Side-chain substitutions in an antibody Fv designed against a Devosia DUF6894 protein

The target was a DUF6894 family protein from unclassified Devosia, with the sequence: MPRFFFDIHDSDGLFRDDAGLELENMDVAVGMARRTLSDMVRDAFRDSQTTELSVQIRDGSQGPVVLTVKLETRDEAEDQSR

The starting Fv, numbered sequentially along its heavy (H:) and light (L:) chains, was: VH: QVQLQQPGAEVVKPGASVRLSCKASGYTYSMLYINWVKQRPGQGLEWIGNILPKYGVTNHNEKFKSKATLTADTSSSTAYMQLSSLTSDDSAVYYCARSEFYRPYFDYWGQGTTLTVSS VL: DVQMTQSPASLSVSVGETVTITCRASENIKDDLAWYQQKQGKSPQLLVYAASKLAAGVPSRFSGSGSGTQYSLKINSLQSEDFGSYYCQHYLSYPYTFGSGTKLEIK

A model of the two together, with the target as the first chain:
Amino acid sequence: MPRFFFDIHDSDGLFRDDAGLELENMDVAVGMARRTLSDMVRDAFRDSQTTELSVQIRDGSQGPVVLTVKLETRDEAEDQSR
Amino acid sequence: QVQLQQPGAEVVKPGASVRLSCKASGYTYSMLYINWVKQRPGQGLEWIGNILPKYGVTNHNEKFKSKATLTADTSSSTAYMQLSSLTSDDSAVYYCARSEFYRPYFDYWGQGTTLTVSS
Amino acid sequence: DVQMTQSPASLSVSVGETVTITCRASENIKDDLAWYQQKQGKSPQLLVYAASKLAAGVPSRFSGSGSGTQYSLKINSLQSEDFGSYYCQHYLSYPYTFGSGTKLEIK
């Protein structure tokens, strides 16, 4: 089975996955990355400093697949002063 | 509050098998490992292996691969470790401990099950 | 397998003293190192992860440091609740392994 590595990028920086997991295919790996991001986003909504989260999936042979969540609060009234 | 609940003690005969349980509660995250750790009396800690219950993925310390079988029942939020062909060397406290999928340090630990292998 | 060499094996110290416990890995573990505290008769509890980051609720008198193969846990101004055993653990790759432990006793 192919081995997939899950690198995490959050407000604390990059967590590189050196262990990896043997998974049937990339679709399974993407599902795992989405669940991981869901867990991370729940915590991020409690932490006003986190603005971007990503999971990068590497399988060693093709370009990486990256899933990104961006957390943004916009105050359109304040932007009118520009 | 995160809790990992383990039975306090088990007494078994040499040559038998035992199944130790670890019931998780108090969190809604889905991408978590349950790790198993052995501690013999007055001695240090040995990592046995882990399971990612959502996917049934297991990893073992090679030393324990033939001794320990790791399973999980997601409907009851319970992880299991079956220890086979028990000997006195298997008498120890066995902890379960939680780690996040990408942060594999152990953030919460069960209270431990004391296993006594005795004739 | 990565081997963790922890020292000292034990310390007798008084409340208010500062202690340092060291841990050496047999290869570069890239700051994938945790410290656990185990009080007598209790399960381990996480103190430090990523070599230097304090777990939630851990007092600031604890600090972790180091890189590569050499890591330390420092406890400033020891309190009575700090006595017990301390373990380092790497989580770079399988199998995860622990140091042999340091028992911290009241003098």

All structures and effects on binding came from comparing computed predictions, and none was measured.

The first mutant was H:p.Tyr29Leu/H:p.Arg103Gly. On the target, whose residues carry no prefix, H:Tyr29 of CDR-H1 had touched Asp39 and Arg42 and hydrogen-bonded to Asp43, while H:Arg103 of CDR-H3 had formed a salt bridge with Asp10. The predicted effect on binding was an impairment. The mutant could not be placed reliably, so the lost polar bonds were only a possible cause. The starting design remained the reference, the best so far and the parent of the next mutant.

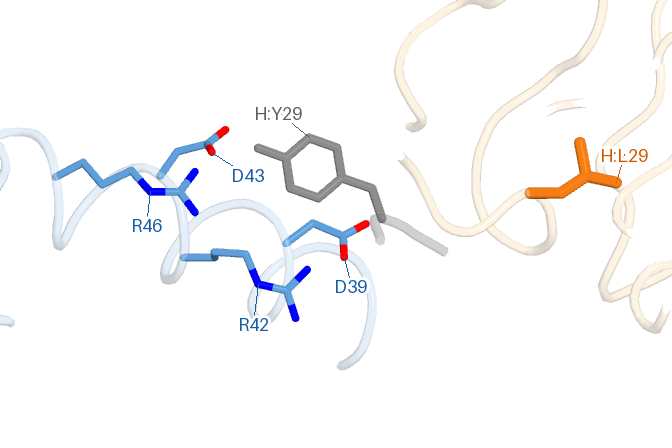
H:p.Tyr29Leu overlaid on the earlier pose near Asp39, Arg42 and Asp43, with the old side chain gray, the new one orange and target residues blue. In every panel, a dashed line is a polar contact in that particular model; some don't hold up in repeat predictions, and the text doesn't count them.

H:p.Tyr102Arg/H:p.Arg103Leu replaced the same arginine and a tyrosine that had rested on Ile8, Phe15, Thr36 and Met40. Under these substitutions, predicted affinity went down. The Fv adopted a different pose, with both new residues on Leu21 and Met32, and H:Arg102 also touching Phe6 and pairing with Asp17. Moving the charge onto a largely hydrophobic patch may have disfavored the original arrangement.

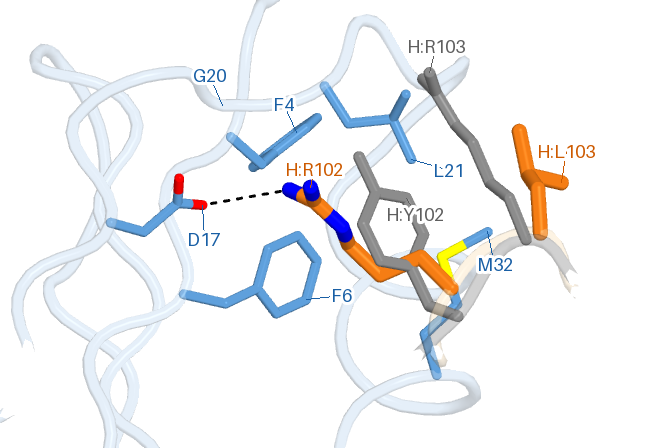
H:p.Tyr102Arg/H:p.Arg103Leu near Phe6, Asp17, Leu21 and Met32, with the old binder overlaid on the new pose.

H:p.Ser30Asp/H:p.Tyr102His changed that tyrosine again, along with a CDR-H1 serine that had only grazed Arg35 and Asp39. Binding rose, according to the model, and this mutant became the reference. H:Asp30 formed a salt bridge with Arg35 and a backbone hydrogen bond to Asp39, while the smaller H:His102 retained Ile8 and Met40. The new charge pair plausibly outweighed any packing given up.

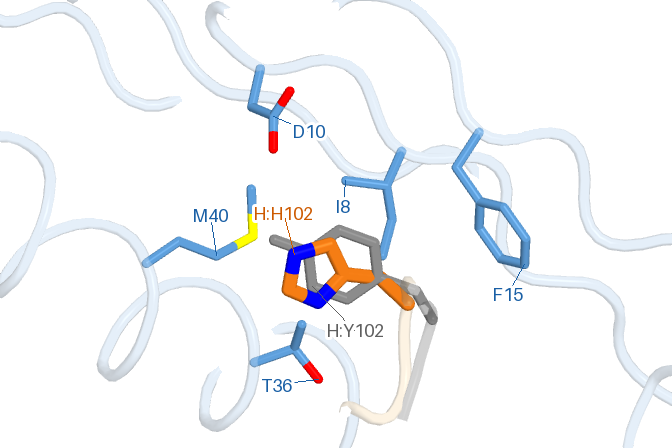
H:p.Tyr102His among Ile8, Phe15, Thr36 and Met40.

In H:p.Tyr29Gly/L:p.Asp32Tyr, the outgoing tyrosine had contacted Asp39 and Asp43, and the CDR-L1 aspartate had lain near the like-charged Asp18. The computed consequence was improved binding, and both substitutions were kept. H:Gly29 made little contact, but L:Tyr32 lay against Phe15 and hydrogen-bonded to the Arg16 backbone, and L:Tyr49 and L:Lys53 now reached Asp12. Exchanging repulsion for aromatic packing probably compensated for the lost heavy-chain ring.

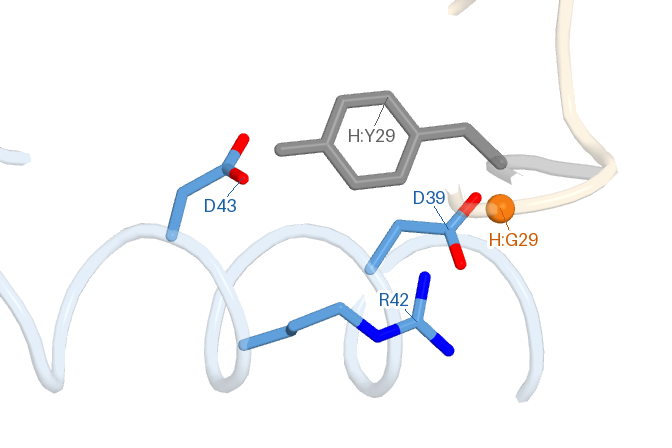
H:p.Tyr29Gly beside Asp39, Arg42 and Asp43.

H:p.Met31Gln/H:p.His102Asp altered a methionine lying on Met32, Arg35 and Thr36 and a histidine lying on Ile8, Thr36 and Met40. A large impairment was predicted. No dependable pose emerged, although an amide and a carboxylate would be expected to suit these partly nonpolar surfaces poorly, since both are costly to remove from water.

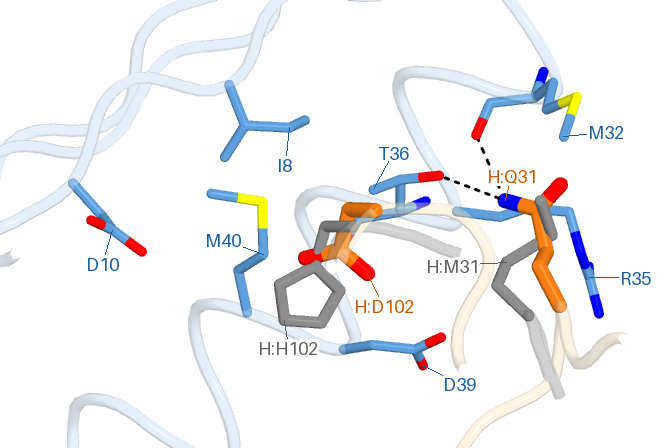
H:p.Met31Gln/H:p.His102Asp with Ile8, Met32, Arg35, Thr36 and Met40.

Before H:p.Tyr55Leu/L:p.Lys53Asn, the CDR-H2 tyrosine had covered Met32 and Arg35, and the CDR-L2 lysine had held Asp12 through a salt bridge and a hydrogen bond to its backbone. With this pair, modelled affinity went down sharply. H:Leu55 kept only Met32, and L:Asn53 scarcely reached Asp12. The reduced packing, the lost charge pair or both could have been responsible.

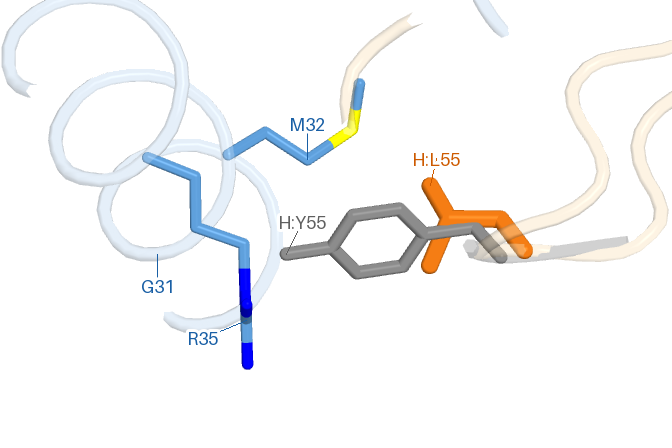
H:p.Tyr55Leu beside Gly31, Met32 and Arg35.

H:p.Phe101Leu/L:p.Tyr49Trp replaced a CDR-H3 phenylalanine seated among Phe6, Leu21, Met32 and Thr36, and a framework tyrosine hydrogen-bonded to Asp12. Binding dropped in the model. H:Leu101 retained only Phe6, and L:Trp49 touched Asp12 without the hydrogen bond. Leucine appeared too small to span the hydrophobic patch, though its effect was not isolated.

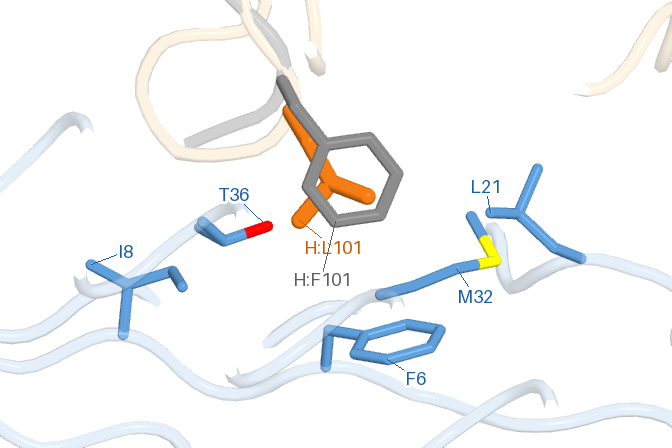
H:p.Phe101Leu among Phe6, Leu21, Met32 and Thr36.

L:p.Tyr49Gly/L:p.Leu92Lys removed the same tyrosine from Asp12 and exchanged a CDR-L3 leucine that had leaned on Asp18. The predicted consequence was better binding, making this the new reference. L:Gly49 had no stable contact, while L:Lys92 took over from L:Lys30 in pairing with Asp18. Elsewhere, H:Glu100 paired with Arg42 and H:Val57 met Leu21. Lysine presumably complemented the acidic Asp18 better than leucine had, and the tyrosine seemed dispensable.

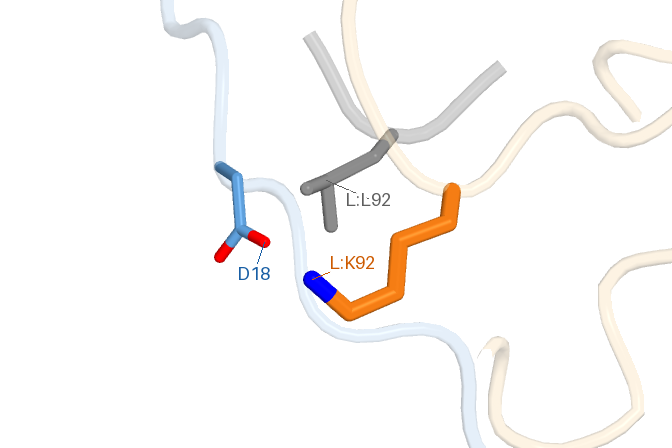
L:p.Leu92Lys beside Asp18.

The next mutant was H:p.His102Tyr/L:p.Tyr32Asn. The histidine had contacted Ile8, Thr36, Asp39 and Met40 and hydrogen-bonded to Asp43; the tyrosine had rested on Phe15 and bonded to the backbone of Leu14 and Arg16. The expected effect on binding was an impairment. H:Tyr102 reproduced the histidine's contacts, whereas L:Asn32 kept Phe15 but lost the backbone bonds, making the shorter light-chain residue the likelier cause.

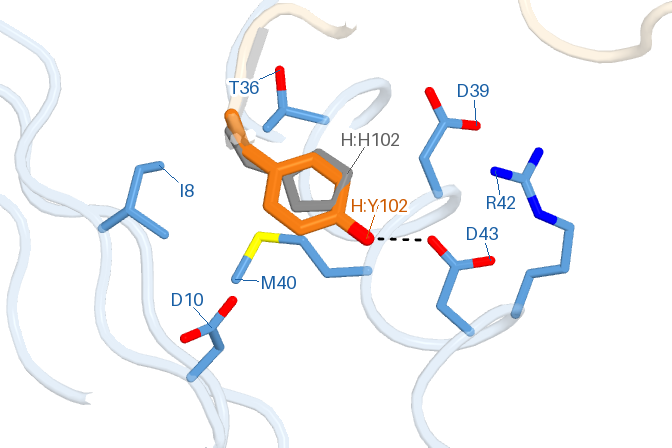
H:p.His102Tyr among Ile8, Thr36, Asp39, Met40 and Asp43.

H:p.Leu52Phe/H:p.Val57Phe enlarged two CDR-H2 residues, a leucine that had just brushed Met32 and a valine that had touched Leu21. Under these substitutions, computed affinity went up, and both passed into the reference. H:Phe52 settled against Met32, and H:Phe57 spanned Leu21 and Leu23. Together the rings probably buried more hydrophobic surface.

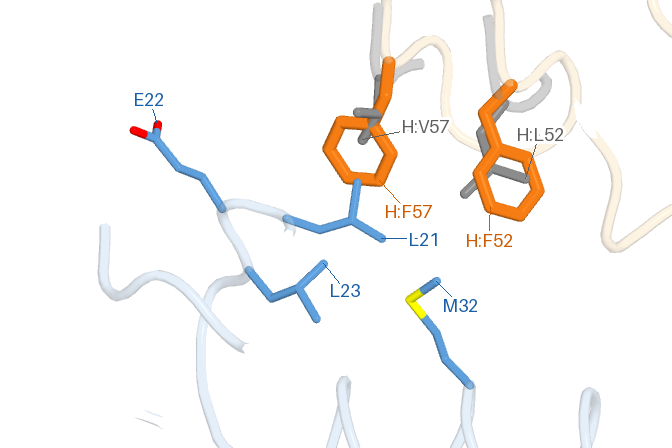
H:p.Leu52Phe/H:p.Val57Phe near Leu21, Leu23 and Met32.

H:p.Phe57Leu/L:p.Ala50His exchanged the ring on Leu21 and Leu23 and a CDR-L2 alanine that had abutted Asp12. Binding fell, by the model's estimate. L:His50 stayed against Asp12 and added a hydrogen bond to its backbone, but H:Leu57 no longer reached Leu23, which suggested that the lost packing mattered more.

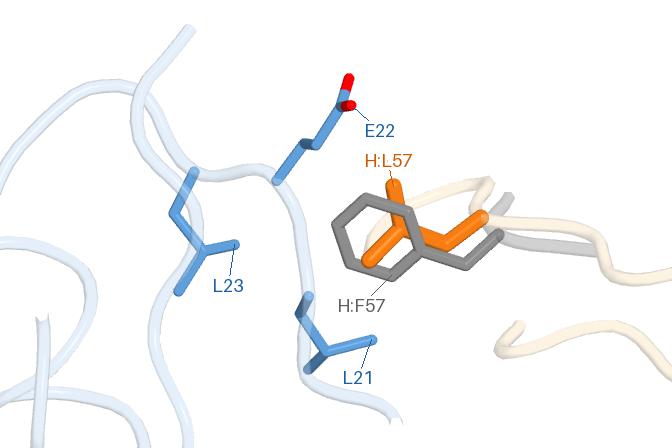
H:p.Phe57Leu beside Leu21, Glu22 and Leu23.

In H:p.Phe101Leu/L:p.Tyr32Lys, the outgoing rings had occupied the patch around Phe6 and the loop from Leu14 to Arg16, respectively. The modelled consequence was much weaker binding. H:Leu101 merely skimmed its patch, and L:Lys32 kept Phe15 and the Leu14 backbone bond but lost the bond to Arg16. Loosening two aromatic anchors at once may explain the size of the loss.

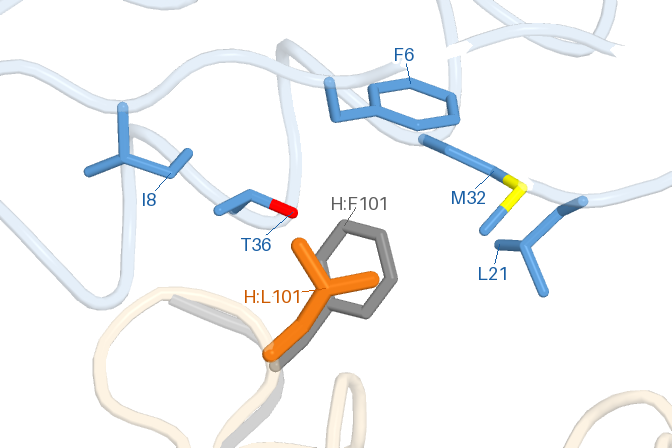
H:p.Phe101Leu with Phe6, Ile8, Leu21, Met32 and Thr36.

H:p.Met31Asp/L:p.Ala50Arg put charges where methionine had lain on Met32 and Arg35 and alanine on Asp12. The prediction was a severe impairment. H:Asp31 kept Met32 and formed a salt bridge with Arg35, while L:Arg50 lay on Phe15 instead of pairing with Asp12. Contacts shifted elsewhere, with H:Lys54 leaving Arg35, H:Tyr55 leaving Met32 and H:Phe101 leaving Thr36. The new interactions apparently did not repay the disturbed packing along the helix.

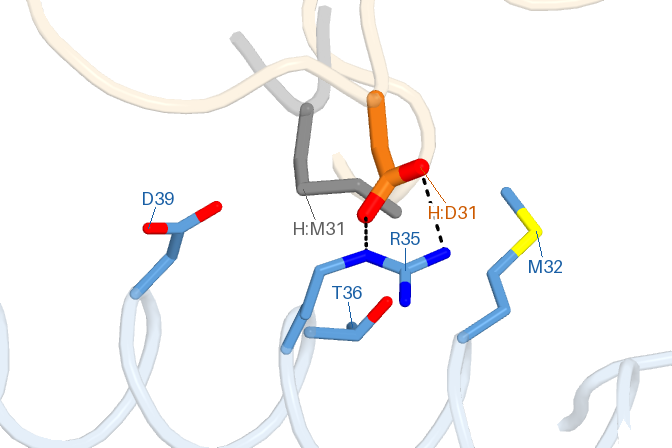
H:p.Met31Asp near Met32, Arg35, Thr36 and Asp39.

H:p.Phe57Val/H:p.Phe101Leu made aliphatic both the residue on Leu21 and Leu23 and the one on Phe6, Leu21, Met32 and Thr36. With these changes, expected affinity went down. H:Val57 held only Leu21 and H:Leu101 only Phe6. Although H:Phe52 gained Leu21, reduced hydrophobic coverage was the likely cause.

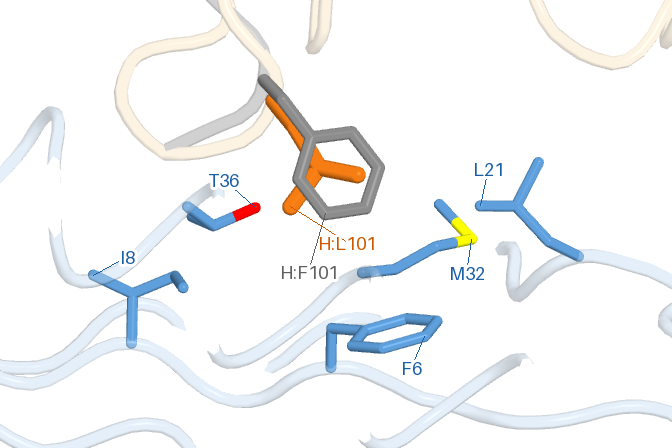
H:p.Phe101Leu beside Phe6, Leu21, Met32 and Thr36.

H:p.Phe101His/L:p.Lys92Tyr replaced the ring on the Phe6 patch and the lysine paired with Asp18. Binding dropped steeply, according to the model. H:His101 touched only Leu21, and L:Tyr92 found no lasting partner. A smaller, more polar ring on a hydrophobic surface and the loss of a salt bridge probably both contributed.

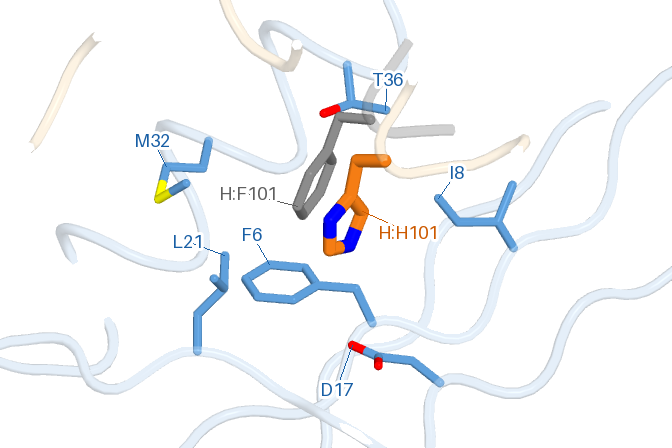
H:p.Phe101His among Phe6, Leu21, Met32 and Thr36.

The best design overall, predicted to bind far better than the start and with a confidently modelled interface, combined H:p.Tyr29Gly/H:p.Ser30Asp/H:p.Leu52Phe/H:p.Val57Phe/H:p.Tyr102His with L:p.Asp32Tyr/L:p.Tyr49Gly/L:p.Leu92Lys. Its sequence was: VH: QVQLQQPGAEVVKPGASVRLSCKASGYTGDMLYINWVKQRPGQGLEWIGNIFPKYGFTNHNEKFKSKATLTADTSSSTAYMQLSSLTSDDSAVYYCARSEFHRPYFDYWGQGTTLTVSS VL: DVQMTQSPASLSVSVGETVTITCRASENIKDYLAWYQQKQGKSPQLLVGAASKLAAGVPSRFSGSGSGTQYSLKINSLQSEDFGSYYCQHYKSYPYTFGSGTKLEIK

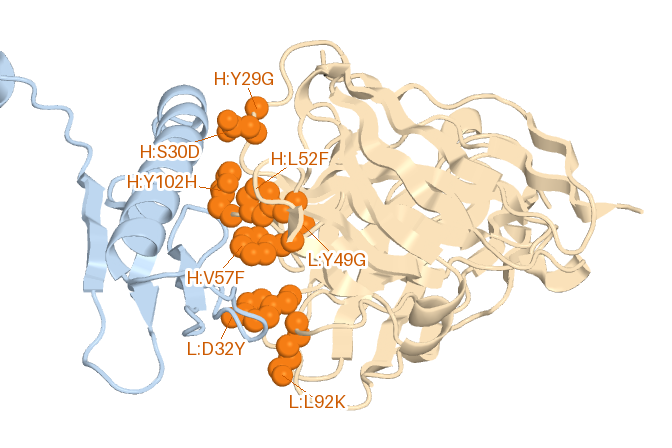
The final complex, with the target pale blue, the binder pale orange and side chains that differ from the start as orange spheres.

Because substitutions came in pairs, preferences at single positions remained inferences. The predictions favored broad hydrophobic coverage of Phe6, Leu21, Leu23 and Met32, supplied by H:Phe101, H:Phe52, H:Phe57, H:Tyr55 and H:Met31. They also favored a ring such as H:His102 over Ile8 and Met40, and L:Tyr32, which could rest on Phe15 while bonding to the neighboring backbone. Around this core they preferred complementary charges, with H:Asp30 facing Arg35, L:Lys92 facing Asp18, and H:Arg103 among Asp10, Asp12 and Asp43. Glycine was tolerated in place of H:Tyr29 and L:Tyr49.

The predictions disfavored mutants that shrank the core aromatic residues, made H:Met31 polar, put arginine or aspartate at H:102, enlarged L:Ala50, or removed the positive charge of H:Arg103, L:Lys53 or L:Lys92. New salt bridges appeared to help predicted binding when they left the hydrophobic core intact.